A nanobody against a DUF4352 domain-containing protein from Actinomycetes

Target sequence: MPDVSACKGLAAIALGMSALTACGSEPNETSPAPSDTSPSTSRTNTTTPGAPPGAKVLGTPRKGQPFTLTTTYTDTPEPTKLQITVTSVTCGKPLDKSVLAYAASSIGTSTPTPKPESGKQYCVVVLDTVNIGNREIIWDTTDTVSLNVGATRYTQSQDDANHAGDYGQYLASKGRTGPSFGLNPGSKGPAPGVFQIPAGSTPSTLWVTSGTAIETIDGIEPGYLVKLS

Starting nanobody: EVQLVESGGGLVQAGGSLRLSCAASGSTVSNQKMGWYRQAPGKQRVVVASIFPNDITYYSNSVKGRFTISRDNAKNTVYLQMNSLKPEDTAVYYCWLIVKKKGLYWGQGTQVTVSS

All structures and binding outcomes described here were computed rather than measured. Residues are numbered sequentially along each chain, not by an antibody scheme.

The site combined acidic loops with neighboring helices. The binder's framework Y37 and V47 lay against target F181, while its Y37, W96, L104 and W106 gathered around target I138. CDR2 covered target D140, T142 and D143 and reached the helix bearing Q169. CDR3 met target T74, D75, D218 and E221. Each trial made paired swaps in the binder and was compared with the parent, the best design up to that point.

Trial 1 made P53R and Y58F in CDR2. P53 had grazed target D143 and A213, and Y58 had packed on target G165 and Q169, hydrogen-bonding to the latter. The predicted binding outcome was a gain, and the variant became the parent. R53 lay along target A213, E215 and T216, with hydrogen bonds from its backbone to D143 and from its side chain to the E215 backbone. F58 kept the packing without the hydrogen bond, so the arginine's reach was the likelier cause.

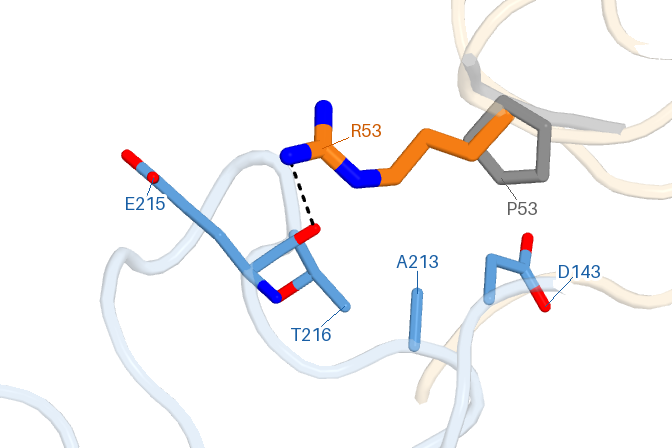
P53R near target D143, A213, E215 and T216, with the old side chain gray, the new one orange and target residues blue. Only one of the repeated predictions is pictured each time, with dashes for its possible hydrogen bonds; some don't hold up in repeat predictions, and the text doesn't count them.

Trial 2 made K100L and G103R in CDR3. K100 had formed salt bridges with target D218 and E221, and G103 had brushed target Y73. The pair was a predicted downgrade to binding. L100 touched only target T216, R103 met target T76 and P77, the pose shifted, and R53 lost its hydrogen bonds. Removing a positive charge from an acidic patch probably contributed.

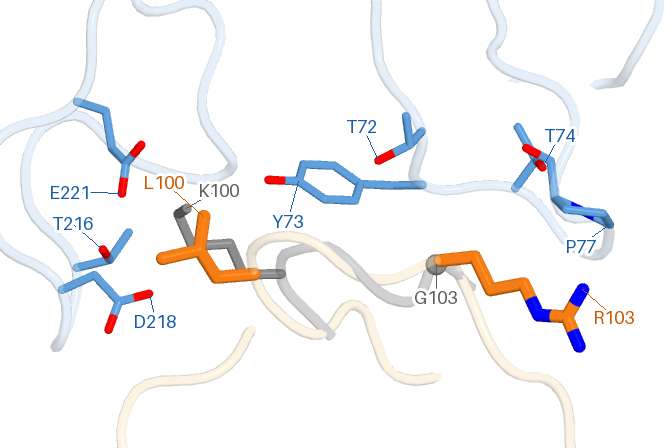
K100L and G103R near target Y73, P77, T216, D218 and E221.

Trial 3 combined F52S with G103I. In CDR2, F52 had covered target D140, T142 and D143, while G103 had scarcely met Y73. Following these swaps, the modelled complex showed greatly impaired binding. No reliable pose emerged, so contacts could not distinguish the loss of a broad ring from the loss of glycine's flexibility.

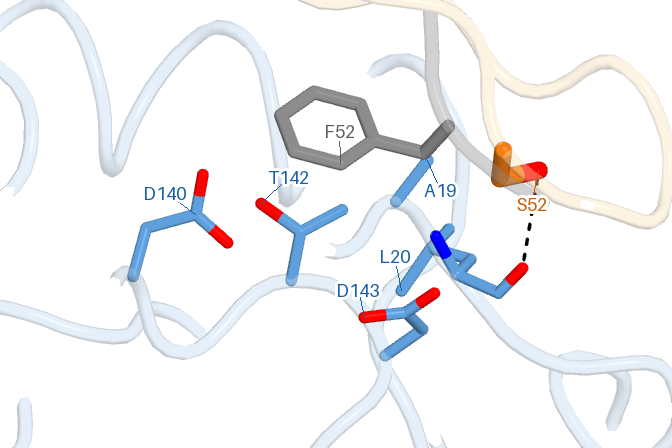
F52S with target D140, T142 and D143.

Trial 4 paired F58S, at the ring resting on target G165 and Q169, with G103D, at the glycine beside target Y73. The short version: much worse predicted binding. Again the placement was uncertain. Serine may have been too short to reach the helix, and aspartate may have suited the acidic surface poorly.

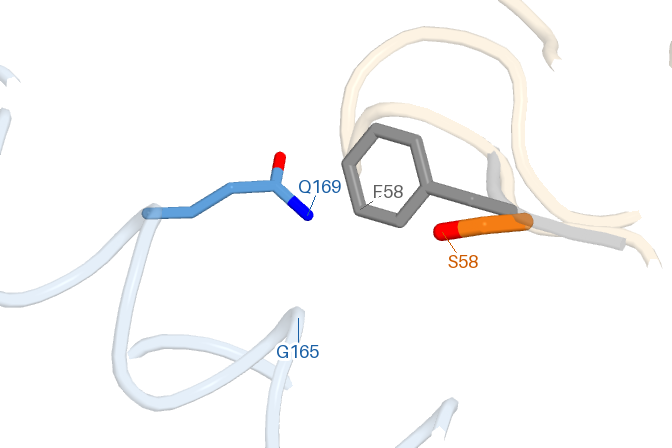
F58S with target G165 and Q169.

Trial 5 made K100R and Y105K in CDR3. K100 had paired with target D218 and E221, and Y105 had hydrogen-bonded to target D75. Against the parent, the computed outcome was a gain, and both swaps were carried forward. R100 kept the D218 bridge and added packing on target I217. K105 formed a salt bridge with D75, despite the like charge of target R135 nearby. That charge pair may have helped seat the loop, since binder I98, K101 and L104 also gained contacts.

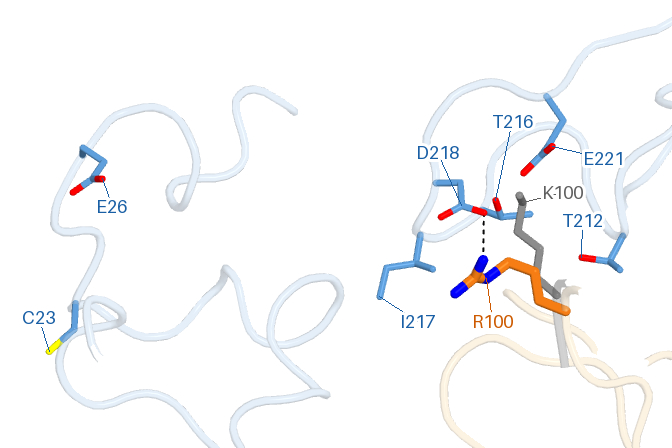
K100R near target T216, I217, D218 and E221.

Trial 6 combined F58S with W96I. F58 had rested on target G165 and Q169, and W96 of CDR3 on target I138. This amounted to a severe downgrade in predicted binding. The model found no dependable arrangement, leaving the removal of both aromatic surfaces as only a plausible explanation.

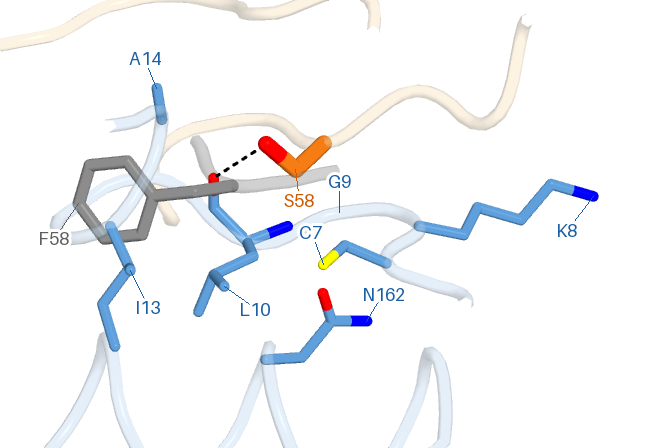
F58S with target residues including L10, I13, A14 and N162.

Trial 7 made F52L and K101G. F52 had covered the target's D140 loop, while K101 of CDR3 had hydrogen-bonded to target T74 through its backbone and formed a salt bridge with D218. Afterward, the complex showed sharply impaired predicted binding. There was no trustworthy pose to inspect, though glycine would have removed the charge and might have loosened the loop.

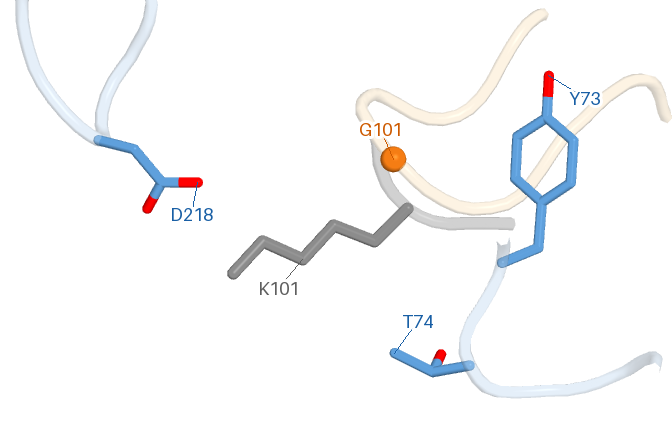
K101G with target Y73, T74 and D218.

Trial 8 paired N31Y, at a CDR1 position without steady target contact, with F52L, at the ring over target D140, T142 and D143. In short, binding was expected to be worse. Y31 reached target P2, but L52 retained only T142, and binder R53 lost its bond to D143. Leucine apparently covered less of this loop than a flat ring did.

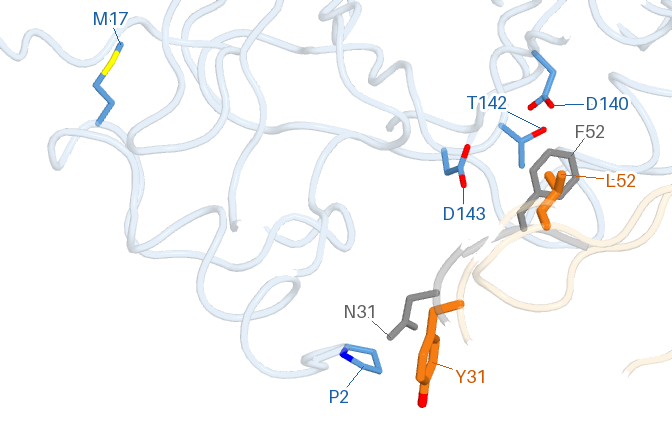
F52L and N31Y with target P2, D140, T142 and D143.

Trial 9 made K33R and G103L. K33 of CDR1 had formed a salt bridge with target D140, and G103 had skimmed target Y73. The predicted outcome was a heavy loss. The binder adopted a different pose, in which R33 still paired with D140 and L103 had no steady partner. Every replacement of G103 had accompanied a loss, suggesting that the loop needed glycine, although none was tested alone.

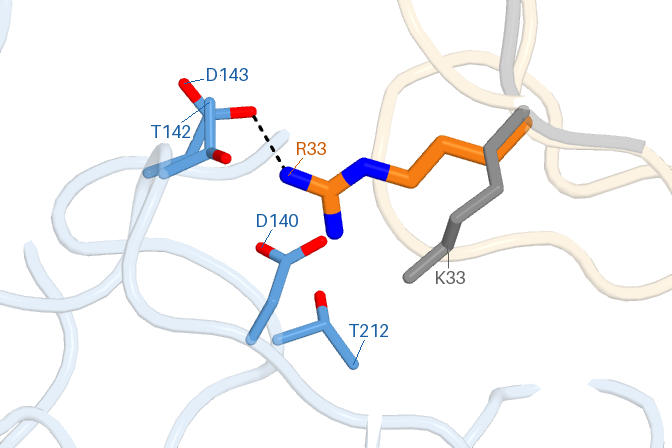
K33R near target D140, T142, D143 and T212.

Trial 10 made R53M and Y59Q in CDR2. R53 had engaged target D143, A213 and E215, and the Y59 backbone had hydrogen-bonded to target Q169. The pair was predicted to be neutral for binding, and the parent stayed. M53 kept the backbone bond to D143 and packed on A213 and T216, while Q59 only grazed Q169. Position 53 thus seemed to depend more on its backbone and a long side chain than on charge.

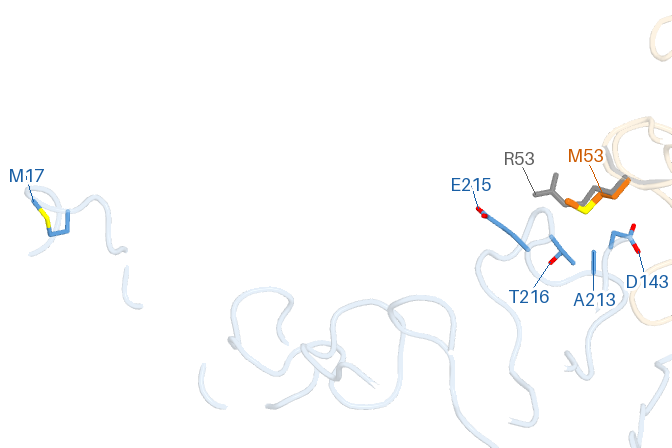
R53M near target D143, A213, E215 and T216.

Trial 11 combined I56R with Y59N in CDR2. I56 had packed on target T142, S157 and Q158, and Y59 had bonded to Q169. Following the swaps, modelled binding was badly impaired. In a different pose, R56 lay by target A103 and I107 and paired with D166, while N59 had no steady contact. The new salt bridge evidently did not make up for the original fit.

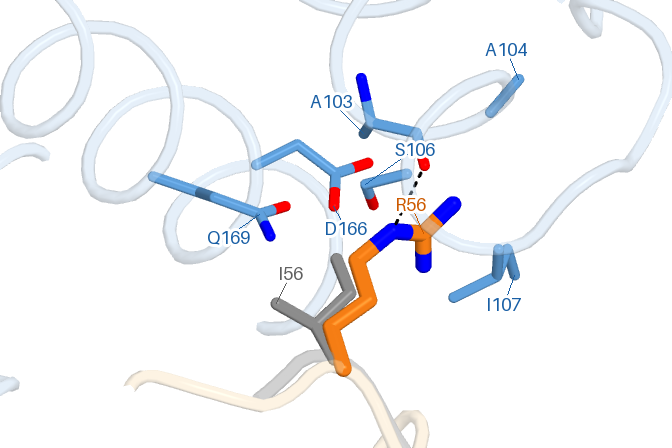
I56R near target A103, I107, D166 and Q169.

Trial 12 made F58L and L104S. F58 had lain on target G165 and Q169, and L104 of CDR3 on target E136 and I138. The short version: binding was predicted to be far weaker. L58 moved to target A161, S104 made no lasting contact, and binder Y37 lost its hold on target F181 and G182. Shrinking L104 may have unsettled the hydrophobic cluster around I138.

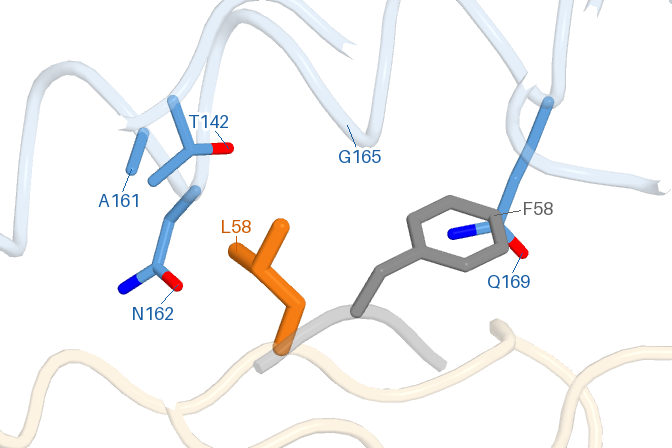
F58L near target A161, G165 and Q169.

Trial 13 paired I56K with I98N. I56 had packed on target T142, S157 and Q158, and I98 of CDR3 on target I138. The computed outcome was a large loss. K56 kept much of its packing and bonded to the target's Q156 backbone, but N98 hardly reached I138, and binder L104 left target E136. A polar amide probably fitted poorly in the hydrophobic cluster.

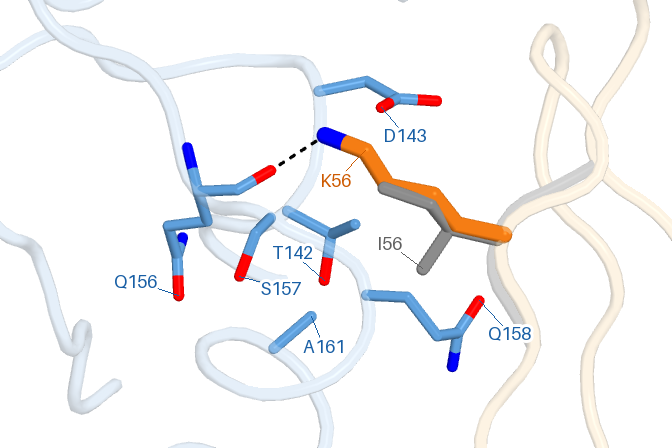
I56K near target T142, Q156, S157 and Q158.

Trial 14 made Y59D and L104R. The Y59 backbone had bonded to target Q169, and L104 had packed on target E136 and I138. Together they were a steep downgrade to predicted binding. No credible pose was available to explain it, though a charge beside I138 could have been costly.

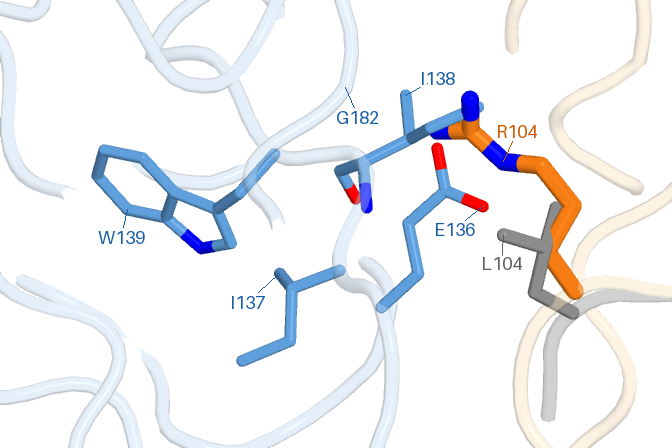
L104R with target E136, I138 and G182.

Trial 15 combined I56W with R100K. I56 had touched target T142, S157 and Q158, and R100 had paired with target D218. The modelled complex then showed essentially unchanged binding, and the parent stayed. The pose shifted and some backbone hydrogen bonds were lost, but W56 packed along target Q156 to Q158, and K100 bridged D218 and E221. Either basic residue appeared to serve at 100.

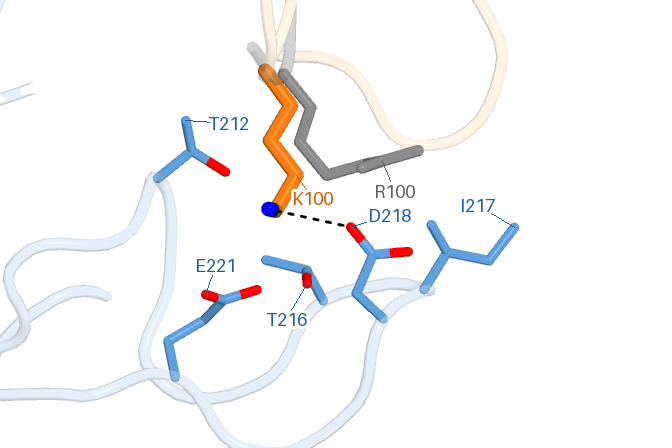
R100K near target T216, D218 and E221.

Trial 16 made S30E and F58K. S30 of CDR1 had no steady partner, and F58 had packed on target G165 and Q169. In brief, binding was predicted to be better, and this variant became the parent. E30 also lacked steady contact, whereas K58 formed a salt bridge with target D140, hydrogen-bonded to T142 and packed on A161. Lysine probably helped by reaching an acidic partner, which neither serine nor leucine could pair with.

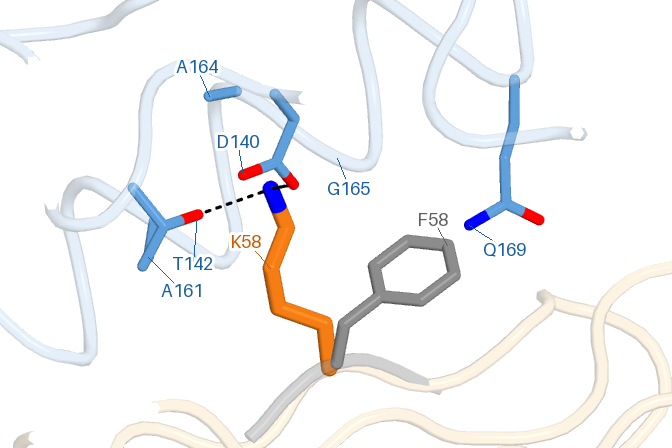
F58K near target D140, T142, A161, G165 and Q169.

Trial 17 made F52R and K105Y. F52 had covered target D140, T142 and D143, and K105 had paired with target D75. The predicted outcome was a major loss. R52 formed salt bridges with D140 and D143, yet binder R53 lost its D143 bond, I56 left T142, and Y105 offered D75 only a hydrogen bond. Arginine may have crowded a loop already served by binder K33 and K58, though the reversion at 105 could share the blame.

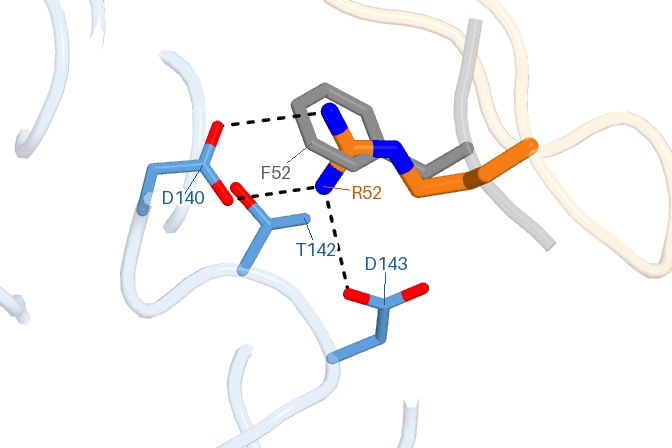
F52R near target D140, T142 and D143.

The best design came from trial 16. It differed from the start by S30E, P53R, Y58K, K100R and Y105K, and was predicted to bind far better, with a confidently modelled interface.

Final nanobody: EVQLVESGGGLVQAGGSLRLSCAASGSTVENQKMGWYRQAPGKQRVVVASIFRNDITKYSNSVKGRFTISRDNAKNTVYLQMNSLKPEDTAVYYCWLIVRKKGLKWGQGTQVTVSS

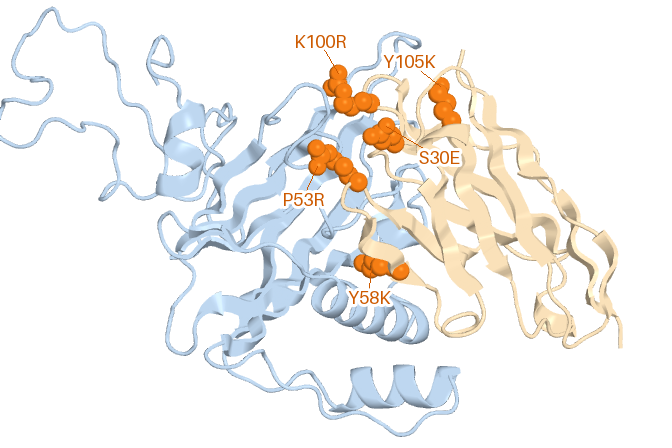
The whole final complex, with the target pale blue, the binder pale orange and side chains that differ from the start as orange spheres.

The predictions favored a hydrophobic center bordered by well-placed positive charges. Binder Y37, V47, W96, I98, L104 and W106 covered target I138 and F181. Around them, binder K33 met target D143, K58 met D140, lysine or arginine at 100 met D218 and E221, and K105 met D75. CDR2 fared best with phenylalanine at 52, a long arginine or methionine at 53, and isoleucine or tryptophan at 56. The predictions disfavored polar replacements in the center, serine or leucine at 58, a positive charge at 52 or 56, and the loss of G103 or K101. Because swaps always came in pairs, these preferences remained inferences, but new salt bridges appeared to help only where the surrounding fit survived.